Engineer: The target is a CsoR family transcriptional regulator, with sequence MGDLIQEQESCNTEERRSHHSEKTKNNLISRLNRIEGQVRGLKGLIEKDTYCDNVLNQISSVQAALNGVGKLLLEHHMKSCVMERIQEGENEVIDELLVTINKLIK

The starting minibinder is NIEKEDIIEILEDFQKEVFRPLRRQEREAKAVADDEEEGAKARKRIEILEILLRKLGELIEKLEREVEEEND

Predicted complex (target, then binder):
Amino acid sequence: MGDLIQEQESCNTEERRSHHSEKTKNNLISRLNRIEGQVRGLKGLIEKDTYCDNVLNQISSVQAALNGVGKLLLEHHMKSCVMERIQEGENEVIDELLVTINKLIK
Amino acid sequence: NIEKEDIIEILEDFQKEVFRPLRRQEREAKAVADDEEEGAKARKRIEILEILLRKLGELIEKLEREVEEEND
Repeated sequence: MGDLIQEQESCNTEERRSHHSEKTKNNLISRLNRIEGQVRGLKGLIEKDTYCDNVLNQISSVQAALNGVGKLLLEHHMKSCVMERIQEGENEVIDELLVTINKLIK
Repeated sequence: NIEKEDIIEILEDFQKEVFRPLRRQEREAKAVADDEEEGAKARKRIEILEILLRKLGELIEKLEREVEEEND
């Protein structure tokens, strides 16, 4: 009965932590820390009335950095959760992966 | 939002470097399986991988067409 709560939570969260979660987590956090600094720098550019083209270039750089985090997370999701569910013989992983990919494409 | 070209690249890389090698590995495991249960597990995994590879290929082709339509 207590296990129902664990089963309603994502099983890939439990399995990912047991596999490569610390290295992956540290890499993702490091990238996000750098993005945080880039956003703080963007505020400074605006405060100094920096020419709009330069500010827009920095915004584009921040967007590209966030997309990189998304790509890394997708790659780790596919390698960890999808691989494990294929090994367990779960057909549902195929359709679930396709839904996840479509959500990332806008 | 992640660009369609980036998704295509990620999917193609996983097919080439992960899913096809895993299917090959499972085919080898099936060939040397000591008992019926291990062979059946490998066969099931091969079936899932074959369906996955086919559906990802269909998605990649769809995305490639959409990218071509967006690039005049």

Analyst: All structures and binding outcomes here are computed by a model, not measured.

Engineer: What does L11I do in the binder's first helix?

Analyst: Predicted binding is essentially unchanged. Leu11 rests against target Met78 and Ile101, while isoleucine, which branches closer to the backbone, keeps only Ile101. That loss seems tolerable, but the starting design remains the running best.

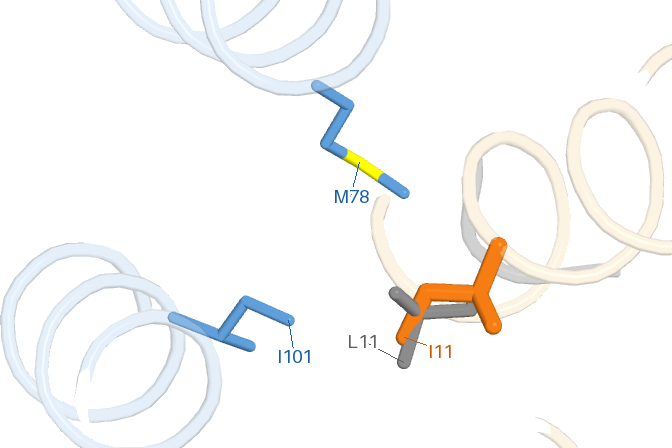
L11I beside target Met78 and Ile101, with the old side chain gray, the new one orange and target residues blue. Dashes in these pictures mark polar contacts in a single prediction; some don't hold up in repeat predictions, and the text doesn't count them.

Engineer: What about I7R and F19M in the first helix, with I48N and L52M in the second?

Analyst: That design comes out far behind in the prediction, with no reliable placement on the target. The original residues cover target Ile105, Met78, Met83, Ile86 and Ile94. Putting charged or polar groups against that greasy surface may be costly, but no single mutation can be blamed.

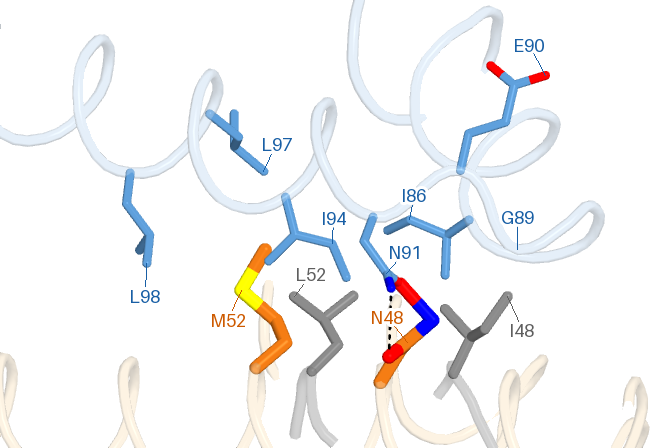
I48N and L52M near target Ile86, Gly89 and Ile94.

Engineer: And I48L alone?

Analyst: Predicted binding is improved. Ile48 touches target Ile86 and Gly89; leucine keeps both and reaches Glu90, Asn91 and Ile94, while binder Lys44 gains a hydrogen bond to Asn91. Branching farther out probably suits this spot where the target's helix turns into a loop. I48L joins the running best.

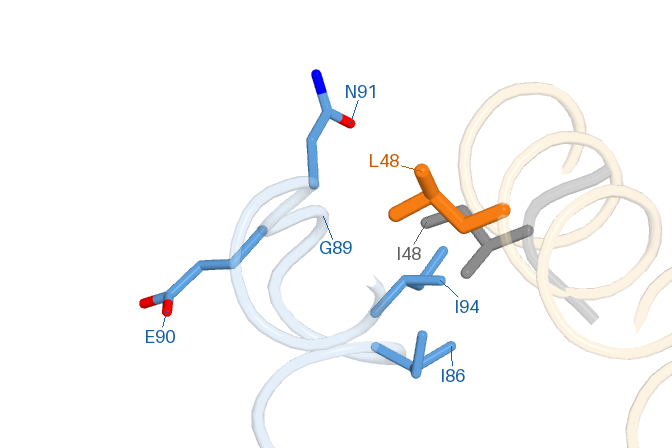
I48L among target Ile86, Gly89, Glu90, Asn91 and Ile94.

Engineer: How does L59I fare, farther along the second helix?

Analyst: It falls far behind in the prediction. Leu59 sits against target Ile101, whereas isoleucine only grazes that residue and Leu98. Binder Leu48 also loses target Ile86. Leucine's shape seems to matter here, since the two side chains are the same size.

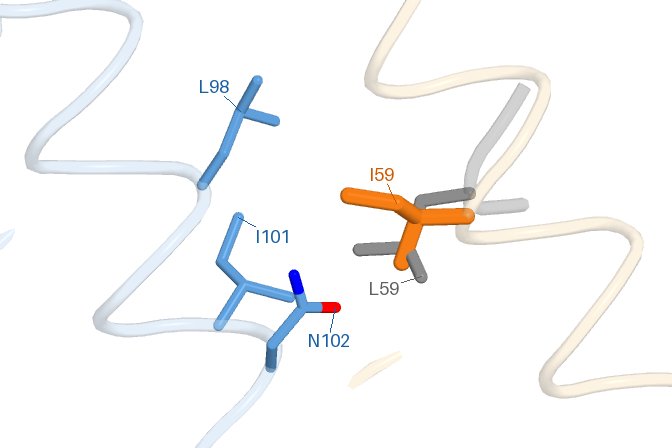
L59I beside target Leu98, Ile101 and Asn102.

Engineer: What happens with L48F?

Analyst: Predicted binding is sharply reduced. The ring keeps most of leucine's partners, trading target Asn91 for Val93, but the binder's distant N-terminus loses contacts with target Asn67 and Lys71. The extra bulk may shift the whole binder; the local contacts alone don't explain the drop.

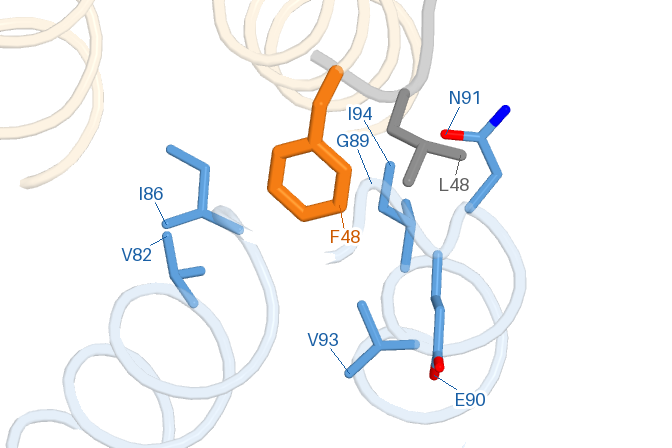
L48F near target Ile86, Asn91, Val93 and Ile94.

Engineer: Suppose I2Q and D6E, near the N-terminus, come with R45L and K55Y in the second helix.

Analyst: The design lands far behind in the prediction, and its binding position is uncertain. In the running best, Ile2 nestles against target Leu104, Asp6 and Lys55 form salt bridges with target Lys71 and Asp95, and Arg45 hydrogen-bonds to the backbone of target Gln87. Which replacement hurts is unresolved.

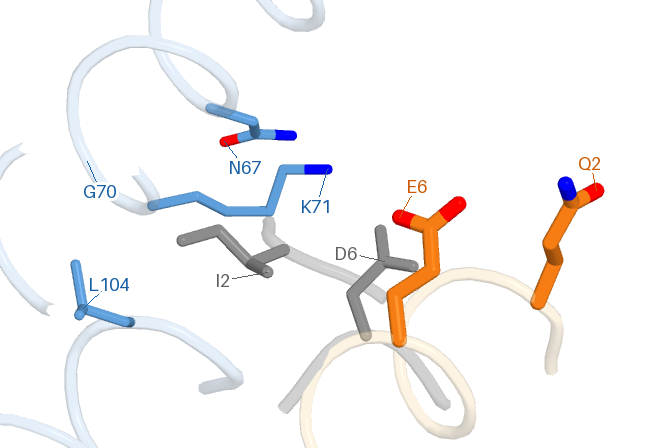
I2Q and D6E, overlaid on the earlier design's pose, near target Asn67, Lys71 and Leu104.

Engineer: What does L22Y do in the first helix?

Analyst: It comes out ahead in the prediction. Leu22 touches only target Met83. Tyrosine keeps that contact, extends to target Gln87 and hydrogen-bonds to it. A ring tipped with a hydroxyl plausibly suits this border between nonpolar and polar surface. L22Y is carried forward alongside I48L.

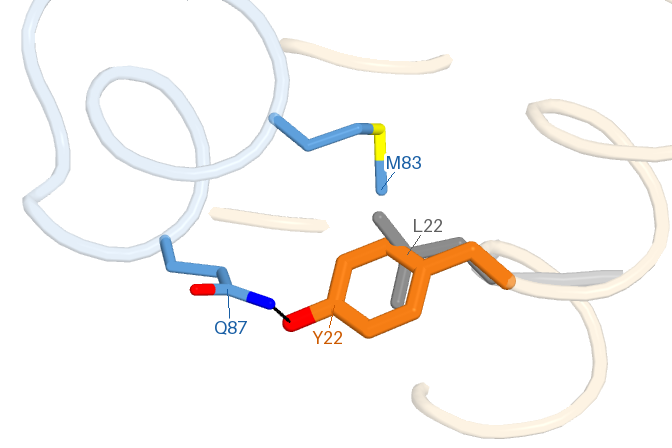
L22Y beside target Met83 and Gln87.

Engineer: And L59Y?

Analyst: Predicted binding is reduced. Tyrosine keeps leucine's contact with target Ile101, adds Leu98 and hydrogen-bonds to Asn102. However, binder Lys44 loses its bond to target Asn91, and Leu48 loses target Ile94. Accommodating the ring may disturb the rest of the helix's fit.

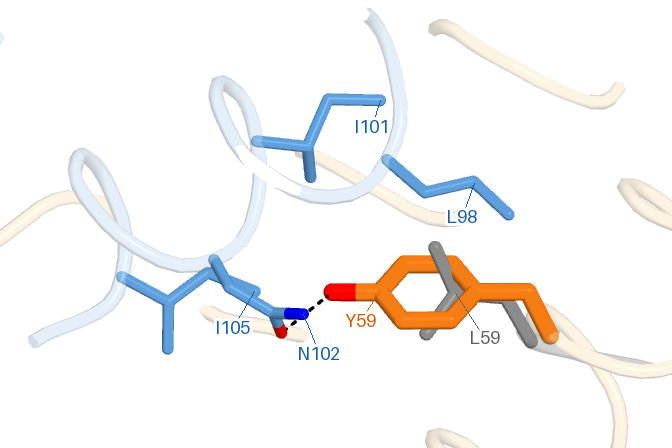
L59Y near target Leu98, Ile101 and Asn102.

Engineer: What about I10H in the first helix?

Analyst: That design comes out behind in the prediction. Ile10 lies against target Lys71 and Glu75. Histidine stays on Lys71 and hydrogen-bonds to its backbone, but leaves Glu75, and binder Asp6 loses its salt bridge to Lys71. The new bond apparently fails to repay those losses.

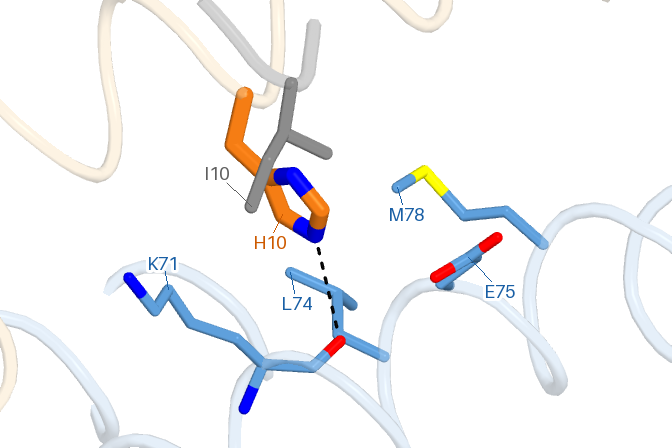
I10H near target Lys71 and Glu75.

Engineer: How does N1K fare at the binder's tip?

Analyst: It reduces predicted binding. The backbone hydrogen bond to target Asn67 survives, but lysine gives up asparagine's contacts with target Ile105 and Lys106. A positive side chain may be unwelcome beside that target lysine.

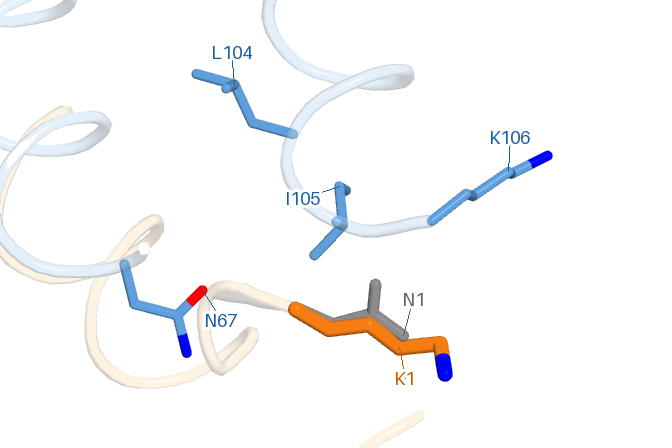
N1K near target Asn67, Ile105 and Lys106.

Engineer: And E17D in the first helix?

Analyst: Predicted binding stays about level. Neither acid makes a lasting target contact. Binder Tyr22 loses its hydrogen bond to target Gln87 at no evident cost, so that bond may be dispensable. The running best stays as it is.

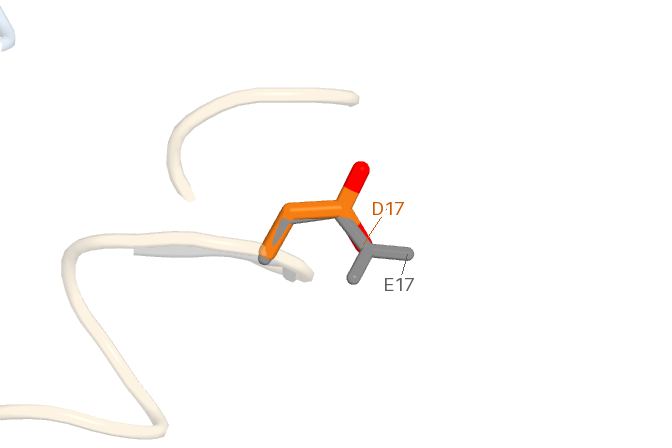
E17D, with no target residue close enough to be drawn.

Engineer: What if I2W, I7L, F14Y and L48H are combined?

Analyst: Predicted binding is greatly reduced, and the model finds no convincing complex. These mutations alter contacts all along the interface: Ile2 on target Leu104, Ile7 on Ile105, Phe14 on Met78 and Leu48 on Ile86. Added bulk or polarity could be responsible, but their effects can't be separated.

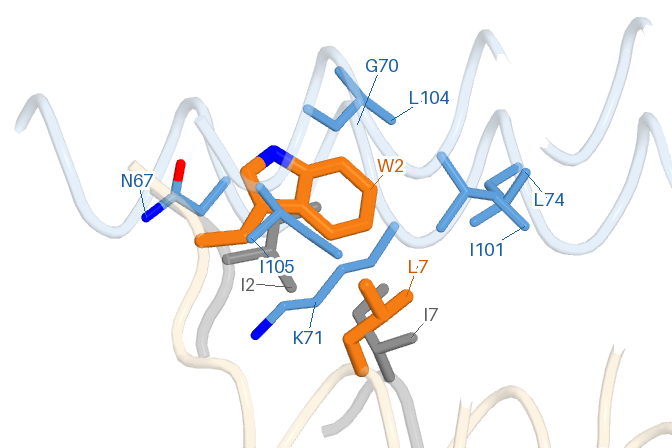
I2W and I7L near target Lys71, Leu104 and Ile105.

Engineer: Take K4R, L11I and V18A in the first helix, plus L52V in the second.

Analyst: Together they come out far behind in the prediction. Arg4 keeps target Ile105, and Val52 adds target Ile86 to Ile94. But Ile11 loses target Met78 and only brushes Ile101, while Ala18 scarcely reaches target Met83. Binder Asp13 also approaches the like-charged target Glu75. L11I alone was neutral, so the other mutations or their combination probably account for the drop.

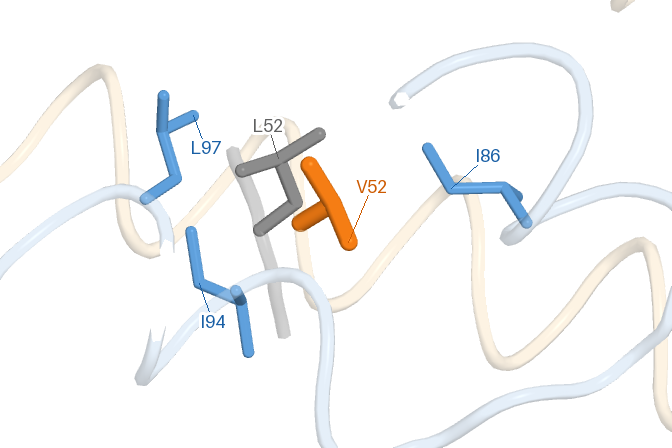
L52V beside target Ile86, Ile94 and Leu97.

Engineer: What about L11F with K44F, L49I and L52Q in the second helix?

Analyst: The prediction puts it far behind, without a dependable binding arrangement. Phe44 cannot make lysine's hydrogen bond to target Asn91, and Gln52 brings a polar group where leucine met target Ile94. Leu11 on target Met78 and Leu49 on target Ile86 change too, so the cause remains open.

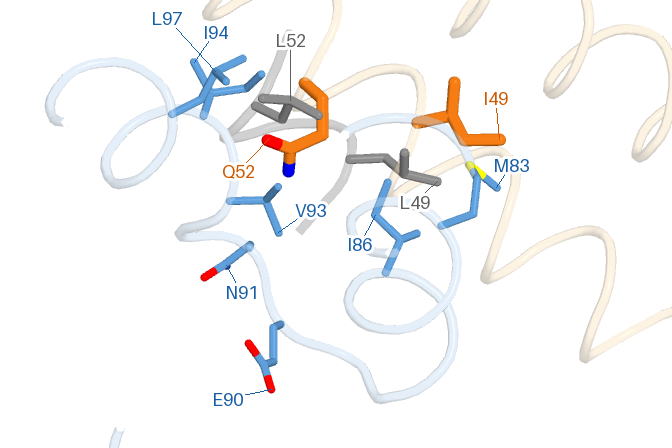
L52Q and L49I near target Met83, Ile86 and Ile94.

Engineer: What does A33P do in the loop between the binder's helices?

Analyst: It makes no real difference to predicted binding. Neither residue settles against the target. Elsewhere, binder Asp13 gains a salt bridge with target Lys79 while Val18 loses target Met83, among other shifts that may cancel out. Proline is not kept.

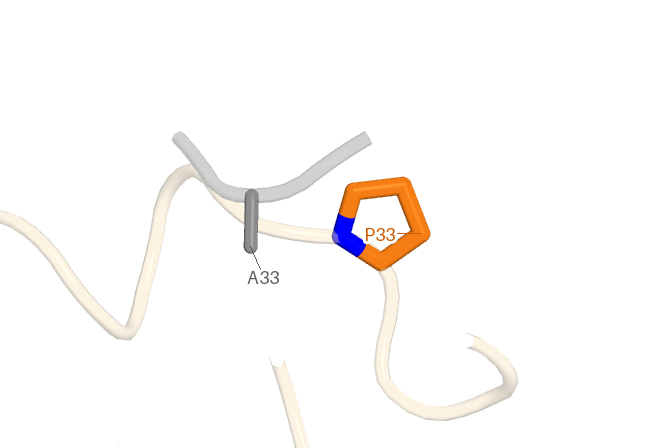
A33P, with the old binder overlaid on the new pose and no target residue close enough to be drawn.

Engineer: How about I7M and Y22L in the first helix, with L59A and R65A in the second?

Analyst: Predicted binding is much reduced. Met7 adds target Leu74 and Ile101 to isoleucine's Ile105 contact, but Leu22 only skims target Met83 and Gln87, and Ala59 loses target Ile101. Position 65 makes no steady contact either way. Shrinking positions 22 and 59 is a plausible cause, though neither is isolated here.

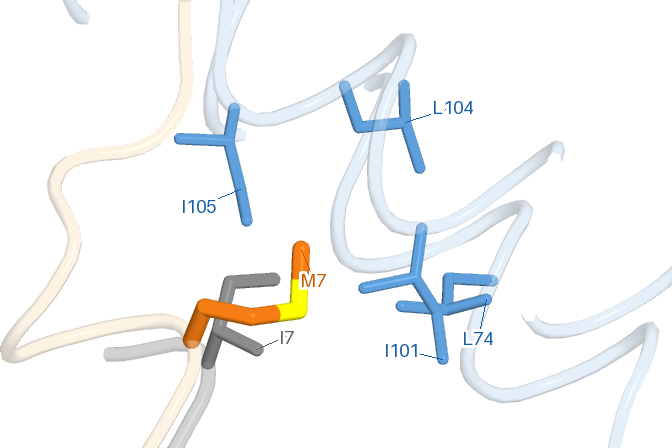
I7M among target Leu74, Ile101 and Ile105.

Engineer: And I7M with E17D and V18A in the first helix, plus I51K in the second?

Analyst: This design comes out ahead in the prediction. Flexible Met7 again spans target Leu74, Ile101 and Ile105. Asp17 now forms a salt bridge with target Lys79, and Lys51 keeps isoleucine's contact with target Ile94 while hydrogen-bonding to Asn91. Ala18 gives up target Met83, but binder Phe14 and Leu49 pick it up, and Gln25 bonds to target Gln87. E17D alone was neutral, and no single mutation can take the credit. All four enter the running best.

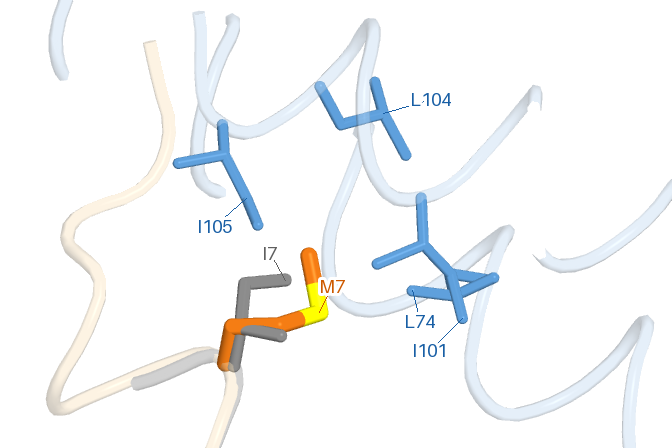
I7M beside target Leu74, Ile101, Leu104 and Ile105.

Engineer: What happens with M7V, plus L49F, K51R and L63I in the second helix?

Analyst: It trails far behind in the prediction. Val7 retains only target Ile105, and Arg51 stays on target Ile94 but loses the bond to Asn91. Phe49 and Ile63 keep their respective target partners, Met83 and Ile105. Lost reach and hydrogen bonding may both contribute, though the mutations come as a set.

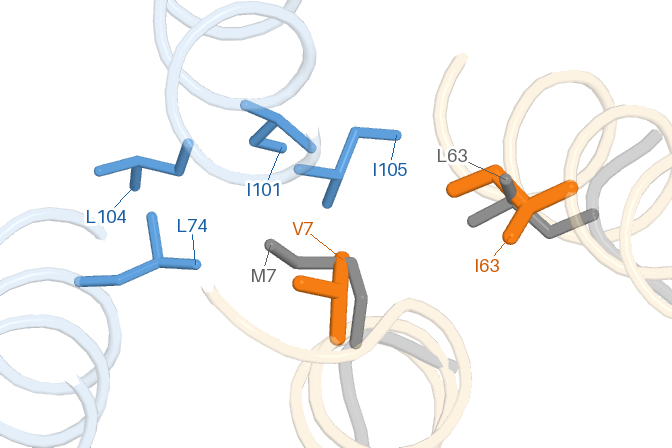
M7V and L63I near target Leu74, Ile101 and Ile105.

Engineer: And E50S in the second helix?

Analyst: Predicted binding is about unchanged. Neither glutamate nor serine engages the target steadily, and binder Gln25 loses its bond to target Gln87 without a clear penalty. The running best keeps Glu50.

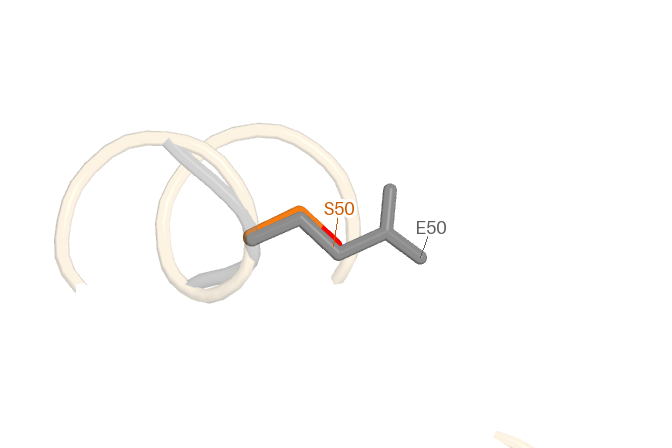
E50S, with no target residue close enough to be drawn.

Engineer: Which design is best overall?

Analyst: The one carrying I7M, E17D, V18A, L22Y, I48L and I51K. It comes out far ahead of the start in the prediction, with a confidently modelled interface. Its sequence is NIEKEDMIEILEDFQKDAFRPYRRQEREAKAVADDEEEGAKARKRIELLEKLLRKLGELIEKLEREVEEEND

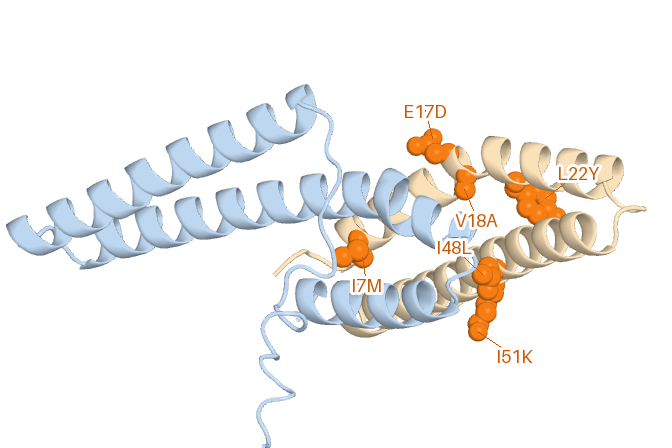
The whole final complex, with the target pale blue, the binder pale orange and side chains that differ from the start as orange spheres.

Engineer: What does this target want from a binder?

Analyst: The predictions favor well-fitted nonpolar side chains along its hydrophobic surface. Binder Ile2 covers target Leu104, Met7 spans Leu74, Ile101 and Ile105, and Leu11 and Phe14 cover Met78. From the second helix, Leu48 and Leu52 meet target Ile86, Leu59 meets Ile101 and Leu63 meets Ile105. Single mutations make the clearest case for leucine at 48 and 59. Tyrosine is favored over leucine at 22, although it has no steady target contact in the final model.

Around the rim, the favored design offers complementary polar groups: Asp6 and Asp17 for target Lys71 and Lys79, Lys51 for target Asn91, and Asn1 against the target's C-terminus. Support for Met7, Asp17 and Lys51 comes only from their combination with Ala18.

The predictions argue against isoleucine at 48 or 59, phenylalanine at 48, tyrosine at 59, histidine at 10 and lysine at 1. They favor a new hydrogen bond only when the surrounding fit survives.